The target is 4-coumarate--CoA ligase, possibly just one domain of it.

Target sequence: MVVISHVGAPAELEALLLTHPEIADAAVIPFPDREVGQYPMAYIVRKGGSRLSETGVMEFVAKRVAPYKRIRKVAFVSAIPKNPSGKILRKDLIKLATSKL

Starting nanobody, numbered sequentially along the chain: EVQLLESGGGLVQAGDSLRLSCAASGRTYSVFFIGWFRQAPGKEREFVAAISLIDDNTYYADSVKGRFTISRDNAKNTVYLQMNSLKPEDTAIYYCAALQFADAAAVYRPKEYGYWGQGTQVTVSS

The predicted pose of the binder on its target:
């Protein structure tokens, strides 16, 4: 068994989030934290008409993963940034989440 | 969950300058662009300028290029629209708006913006 504590978490959490009937698209990024180093943050596109809350997303994940994989921050957006081939622009999301307006 | 508050509008003479401010608060980490739109009486709301919060790239309507400058102050969570060489045609209510969509093609379309300020009136007399 190979344990790589952070490498698989974004893809695993994204796949899990996409099983939720009210989630149309998702991206997970590491968000910096002074105490734990980083924790998962999710950018979520809801399906049309959805009333899914941030708490609803976090609880959905918390029931299905180990505590260190729990999402601690959620942002609802209209679309996930992707390159023309459809790959999530994760660096852009990290930059946005960590910059000040 | 994002609140926007415009200020700085007023009555000025043609050729004058004016600076509008858009103060943002709330969950701004979901905002990819801040844009300015304007609406003259009897007309549709039209794009003026936008700035990307990721890379500070700026976008302008052709009618304002060279006269208007959009910028931001990270320390104050504020976006500015500096309007120079004002013309009577610039008379409108100016709105700032927040876009949660990362595609720059969307910046020009008011329907893509999810959060709007209340607007500030700019009147340019000749």
């Amino acid at each position: 068994m190979v344990v790589i504590s952070h490498v698989g978490a974004p893809a695993e959490l994204e796949a899990l989030l996409l099983t939720h009937p009210e989630i149309a698209d998702a991206a997970v990024i590491p968000f910096p934290d002074r105490e734990v180093g980083q924790y998962p943050m999710a950018y979520i596109v809801r399906k049309g008409g959805s009333r899914l809350s941030e708490t609803g997303v976090m609880e959905f994940v918390a029931k299905r993963v180990a505590p260190y994989k729990r999402i601690r921050k959620v942002a609802f957006v209209s679309a996930i940034p992707k390159n023309p081939s459809g790959k999530i622009l994760r660096k852009d999301l990290i930059k946005l989440a960590t910059s000040k307006l | 969950e994002v609140q926007l508050l415009e200020s700085g509008g007023g009555l000025v003479q043609a050729g004058d300058s004016l600076r509008l401010s858009c103060a943002a608060s709330g969950r701004t980490y979901s905002v990819f662009f801040i844009g300015w739109f304007r609406q003259a009486p009897g007309k549709e709301r039209e794009f003026v300028a936008a700035i990307s919060l990721i890379d500070d790239n700026t976008y302008y309507a052709d009618s304002v290029k060279g006269r208007f400058t959009i910028s931001r102050d990270n320390a104050k969570n504020t976006v500015y629209l500096q309007m120079n060489s004002l013309k009577p045609e610039d008379t409108a209510i100016y709105y700032c708006a927040a876009l949660q969509f990362a595609d720059a093609a969307a910046v020009y379309r008011p329907k893509e913006y999810g959060y709007w300020g209340q607007g500030t009136q700019v009147t340019v007399s000749s």

All structures and binding effects here are computed predictions, not experimental measurements.

## Round 1: Two CDR1 aromatics

Is Y29A/F32K predicted to make this nanobody a better binder?

Result: No, a worse one. The mutations trade two CDR1 rings for a methyl group and a charged chain. Neither version docks convincingly, so contacts cannot explain the drop. The starting design remains the parent, the best so far and the basis for the next round.

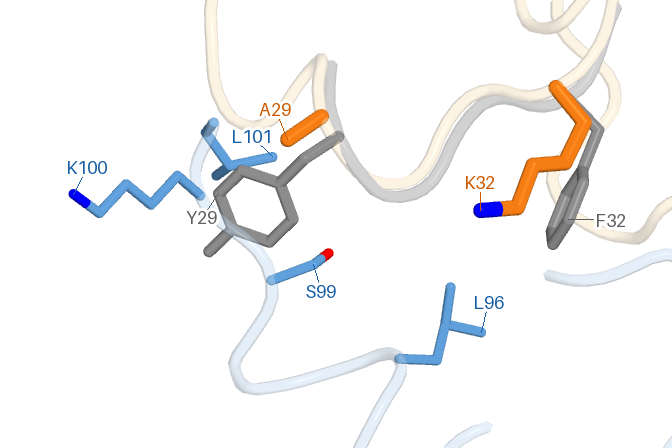
Y29A/F32K near target L96 and L101, with the old binder laid onto the new pose, old side chains gray, new ones orange and target residues blue. Each close-up shows one of several predicted models, with close polar atoms joined by dashes; some don't hold up in repeat predictions, and the text doesn't count them.

## Round 2: A pair of tyrosines

What is the expected effect of F32Y/A102Y on binding?

Result: It is expected to diminish binding. CDR1 gains a hydroxyl and CDR3 a large ring, but there is still no reliable pose to show why. The parent stays.

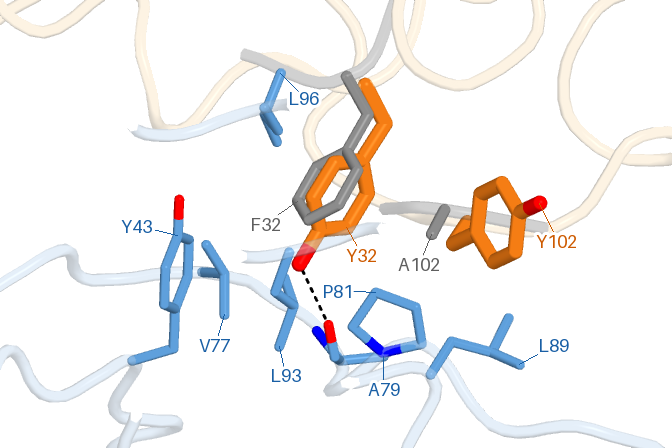
F32Y/A102Y with target Y43, V77, A79 and P81.

## Round 3: An acid in CDR3

Does F101D weaken predicted binding?

Result: No, it strengthens it greatly, and this becomes the parent. The nanobody now docks in a credible pose, with D101 against target S78. A short polar side chain may suit that loop, though this contact alone hardly explains such a gain. In this pose, CDR1 lies across the target's strands and a helix, while CDR3 follows the loop.

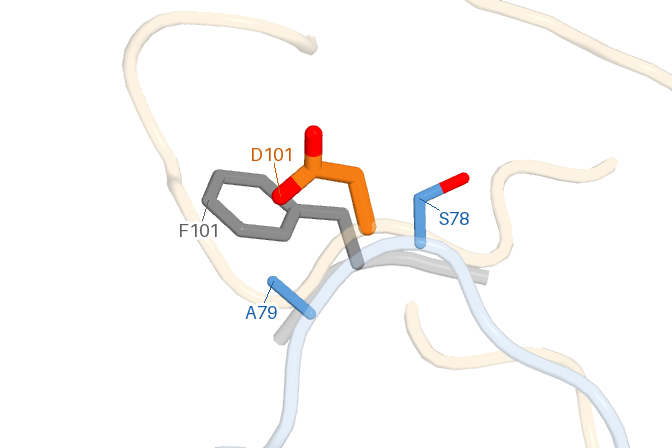
F101D beside target S78 and A79.

## Round 4: Positions 27 and 31

Should we expect R27Y/V31Q to make a better binder?

Result: No, a far worse one, with no dependable pose. In the parent, which we keep, R27 forms a salt bridge with target E54 and a hydrogen bond to the target's V74 backbone, while V31 only grazes target L96. Tyrosine cannot replace that charge pairing, a likely cost, though V31Q may contribute.

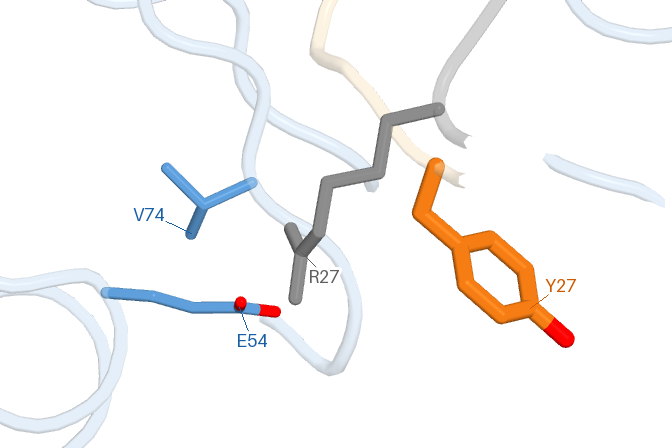
R27Y near target E54 and V74, with the variant laid onto the parent's pose.

## Round 5: Tryptophan at 101

What should D101W do to binding?

Result: It is expected to diminish binding sharply. The parent's aspartate rests on target S78, whereas the tryptophan variant has no trustworthy pose. The indole may be hard to accommodate with CDR3 in this form. D101 stays.

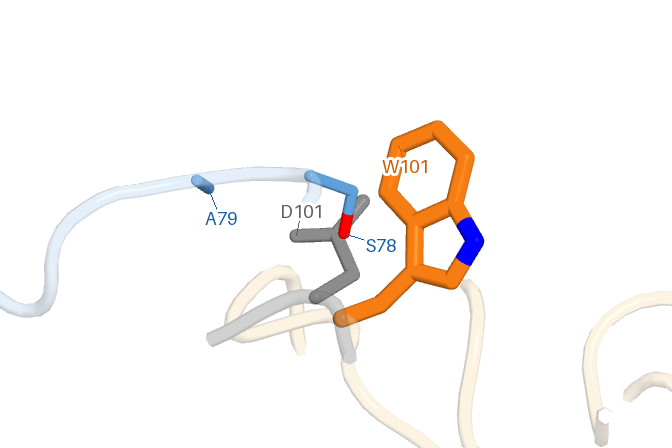
D101W beside target S78 and A79.

## Round 6: Positions 27 and 101

Is R27F/D101T predicted to make a weaker binder?

Result: Yes, weaker. F27 finds no lasting contact to replace arginine's salt bridge and hydrogen bond, and T101 only brushes target S78 and A79. Binder F32 also leaves target Y43, and binder R72 leaves target L101. Either mutation could be responsible, and neither is kept.

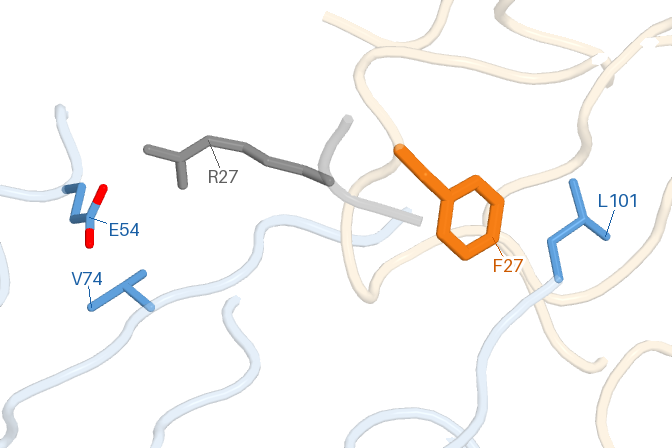
R27F with target E54, V74 and L101.

## Round 7: Glutamine at 101

Does D101Q improve predicted binding?

Result: No, it is about the same, so the parent stands. The longer, neutral side chain packs against target A79 instead of S78. Binder T28 reaches target L101, and the backbone of binder Q100 gains a hydrogen bond to target S78. Meanwhile binder Y29, F32 and R72 lose target A97, Y43 and L101, respectively. Gains and losses seem to cancel.

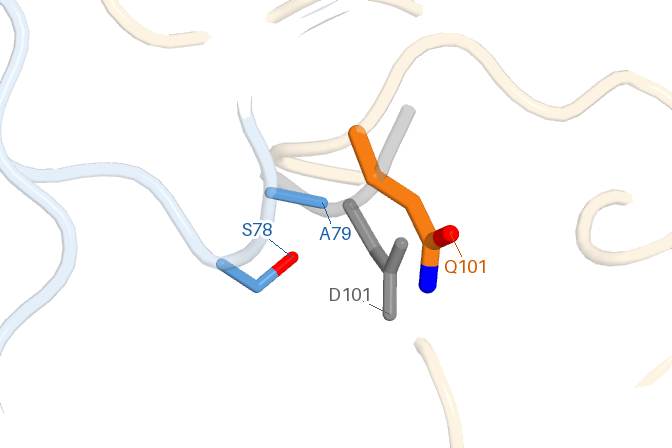
D101Q beside target S78 and A79.

## Round 8: A pair of phenylalanines

What effect do we expect from S30F/Q100F?

Result: Binding is expected to fall steeply, and the pose becomes uncertain. In the parent, S30 lightly touches target Y43 and A75 through V77. Binder Q100 packs against target V77 and hydrogen-bonds to the target backbone at F76 and S78. Rings could crowd either spot, and phenylalanine has no side-chain hydrogen bond to offer. The parent stays.

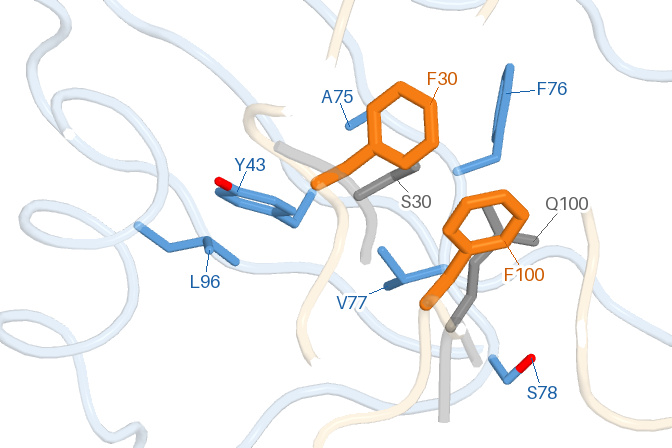
S30F/Q100F with target Y43, F76, V77 and S78.

## Round 9: Positions 100 and 104

Does Q100N/A104P make a weaker binder in the model?

Result: No, predicted binding is essentially unchanged. The shorter amide keeps glutamine's contacts and adds a hydrogen bond to target S78, while CDR3 position 104 stays clear of the target as either residue. An extra hydrogen bond need not bring a gain, and the pair is not kept.

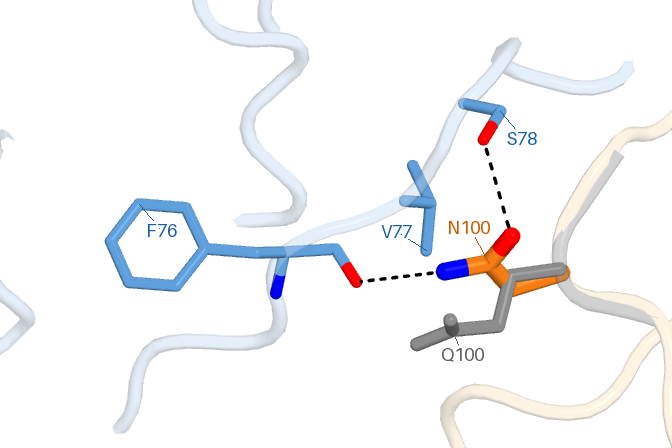
Q100N along target F76, V77 and S78.

## Round 10: Neighbors in CDR1

Is V31P/F32Y predicted to make a better binder?

Result: No, a much worse one, without a convincing pose. In the parent, which stays, F32 nestles among target Y43, V77, P81, L93 and L96. A hydroxyl may be costly to bury in that greasy patch. Proline may also distort CDR1, and we cannot separate the two effects.

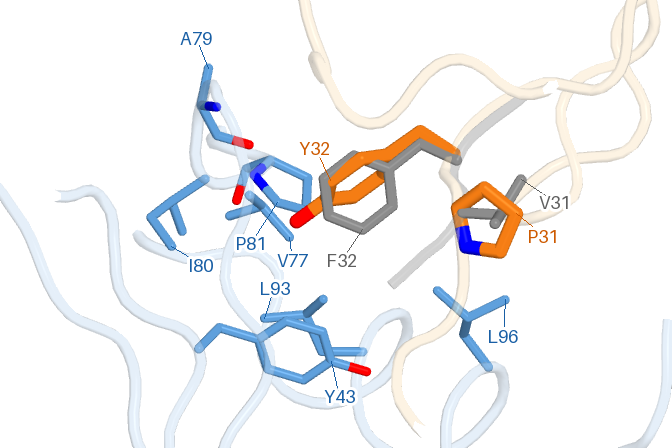
V31P/F32Y near target Y43, V77, P81, L93 and L96, with the variant laid onto the parent's pose.

## Round 11: Smaller side chains in CDR1

What is the expected effect of R27G/Y29N?

Result: It is expected to diminish binding. Glycine gives up both of arginine's interactions. N29 keeps the backbone hydrogen bond to target Y43 but loses the ring's packing against target M41, K73, A75 and A97. Binder F32 and D101 also slip off target Y43 and S78. The smaller side chains apparently leave too little grip, so the parent stays.

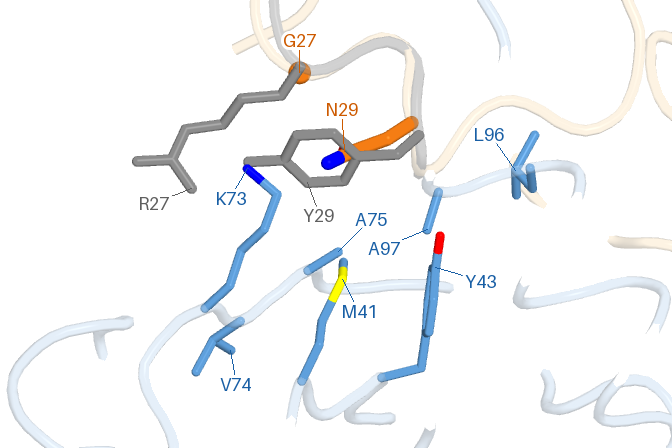
R27G/Y29N with target M41, Y43, K73, V74 and A97.

## Round 12: Serine and proline in CDR3

Should Q100S/A104P make a weaker binder?

Result: No, a stronger one by prediction, and it becomes the parent. S100 gives up the hydrogen bond to target F76 but keeps the packing on target V77 and the backbone pairing with target S78. P104 makes no persistent contact. This variant differs from round 9's only at position 100, so serine appears to beat asparagine, perhaps by fitting more easily against the target loop. Proline's own contribution is unknown.

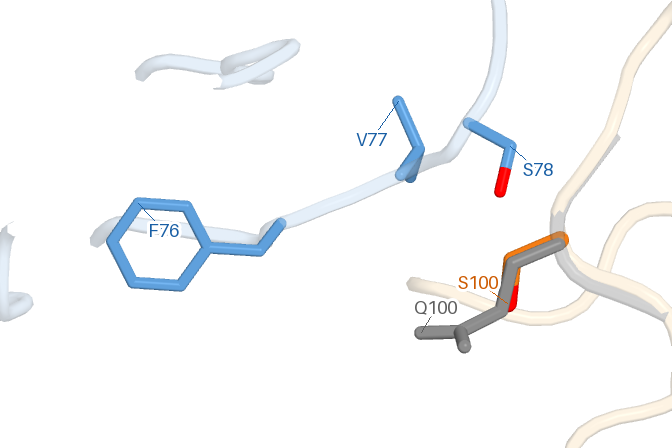
Q100S along target F76, V77 and S78.

## Round 13: Positions 29 and 55

Does Y29D/D55N make a better binder in the model?

Result: No, its predicted binding is far worse. D29 keeps the backbone hydrogen bond to target Y43 and gains a salt bridge with target K73, but tyrosine's broad packing disappears. Binder A102 also loses its backbone pairing with target A79. Position 55, in CDR2, holds no steady contact either way, so the missing ring is the likelier cause. We keep the parent.

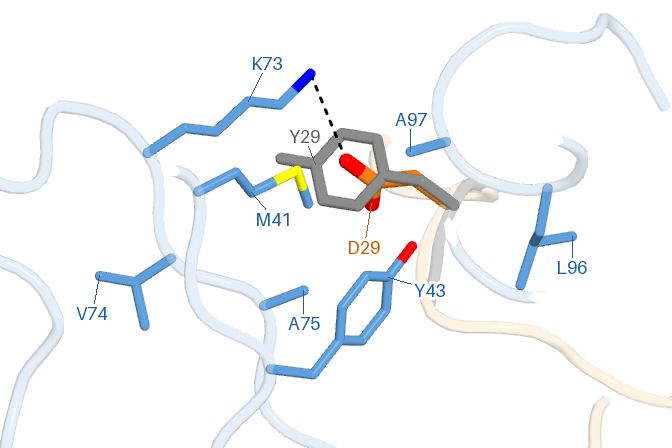
Y29D with target M41, Y43, K73, A75 and A97.

## Round 14: Aliphatic side chains

What do we expect L53I/D101L to do?

Result: It is expected to diminish binding. In CDR2, I53 adds target L96 to its existing contact with target L101, and the new CDR3 leucine covers target A79 as well as S78. Binder T28, I54 and R72 gain contacts too. However, binder F32 loses target Y43, and binder A102 loses target A79 and P81. These losses may outweigh the additions, and the parent stays.

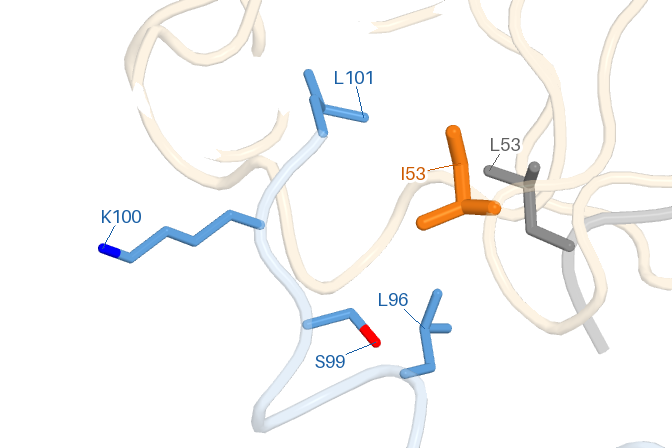
L53I with target L96, S99, K100 and L101.

## Round 15: Positions 32 and 53

Is F32W/L53Q predicted to weaken the binder?

Result: Yes, greatly, and no reliable pose remains. Tryptophan may overfill the patch that F32 occupies, while glutamine puts a polar group where binder L53 met target L101. Either could do the damage, and neither is carried forward.

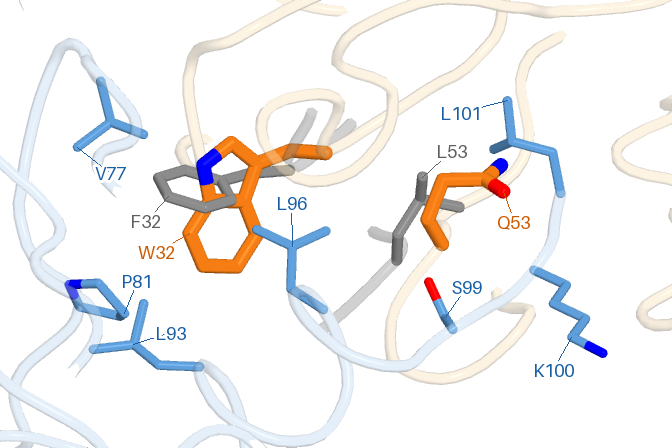
F32W/L53Q with target V77, P81, L93, L96 and L101.

## Round 16: Glutamine beside serine

With S100 and P104 in place, does D101Q improve predicted binding?

Result: No, it worsens it. Q101 again shifts from target S78 to A79, and binder S100 gains a backbone hydrogen bond to target S78. Binder Y29 and F32 again lose target A97 and Y43, and this time binder A102 loses its backbone pairing with target A79. A mutation that is neutral in one parent can be costly in another. D101 stays.

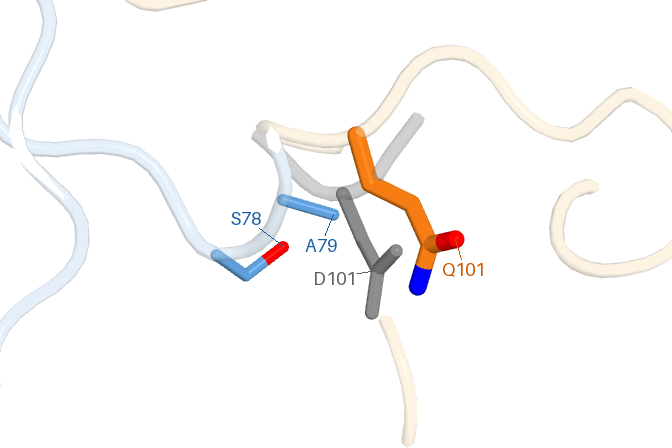
D101Q next to target S78 and A79.

## Round 17: Positions 55 and 100

What is the expected effect of D55T/S100Q?

Result: It is expected to diminish binding. Glutamine recovers the hydrogen bond to target F76 but no longer packs on target V77, and binder A102 loses its backbone pairing with target A79. T55, like the aspartate, stays off the target. This fits a preference for serine at 100, although D55T is not tested alone. The parent stays.

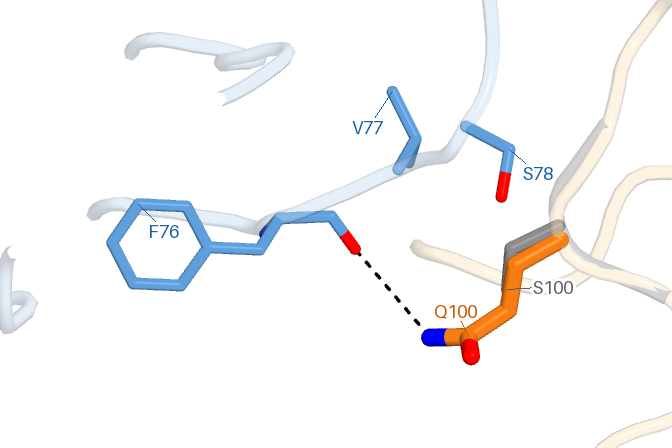
S100Q along target F76, V77 and S78.

## Round 18: Positions 99 and 101

Does L99G/D101F weaken predicted binding?

Result: No, it strengthens it, and this becomes the parent. Position 99 has no steady target contact before or after, and F101 only skims target S78 and A79, where aspartate packed on S78. Between them, binder S100 gains hydrogen bonds to target S78 and a backbone pairing with target A79, which binder A102 gives up. Glycine may let CDR3 settle differently and accommodate the ring removed in round 3, but neither mutation is isolated here.

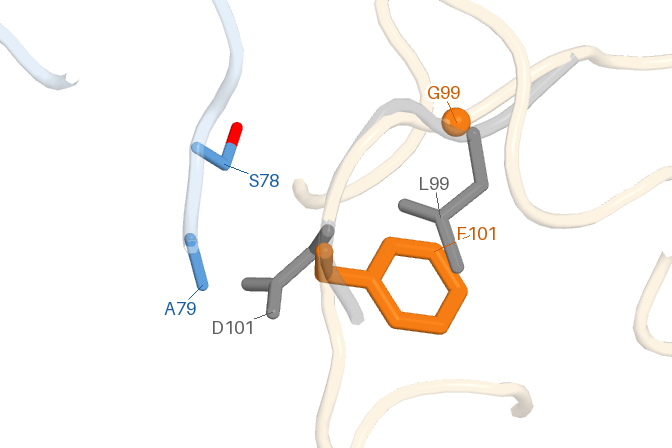
L99G/D101F near target S78 and A79.

## What the predictions favor

The best design overall comes from round 18. It carries L99G/Q100S/A104P, with position 101 back to phenylalanine, and is predicted to bind far better than the start, in a well-defined pose.

Final sequence: EVQLLESGGGLVQAGDSLRLSCAASGRTYSVFFIGWFRQAPGKEREFVAAISLIDDNTYYADSVKGRFTISRDNAKNTVYLQMNSLKPEDTAIYYCAAGSFADPAAVYRPKEYGYWGQGTQVTVSS

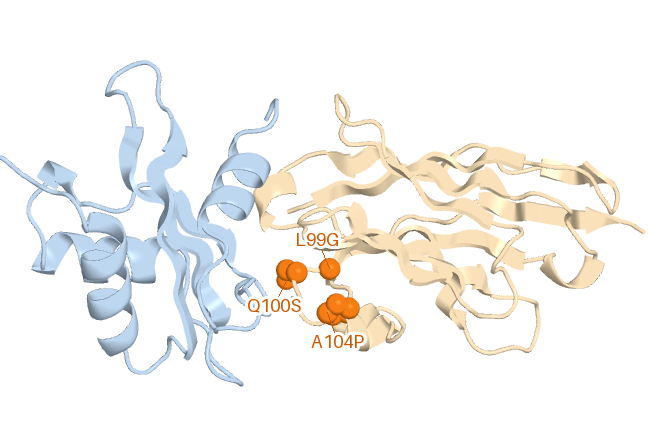
The final complex, with the target pale blue, the binder pale orange and side chains that differ from the start as orange spheres.

In CDR1, the predictions favor arginine at 27 to pair with target E54, tyrosine at 29 to cover target M41, K73, A75 and A97, and phenylalanine at 32 for the hydrophobic patch around target Y43, V77, P81, L93 and L96. Every variant altering these three fares worse, though each carries a second mutation. Binder I54 adds packing against target P81 and D92, and framework N77 against target K100 and L101.

In CDR3, they favor a small, polar serine at 100 that hydrogen-bonds along target S78 and A79, with A102 packing against target A79. Position 101 depends on its surroundings: aspartate does well with L99, and phenylalanine with G99, S100 and P104.

The predictions argue against removing the charge at 27, shrinking the ring at 29, making 32 larger or more polar, adding rings at 30 and 100 together, and placing tryptophan at 101. New contacts tend not to pay when they come at the cost of the existing CDR1 packing.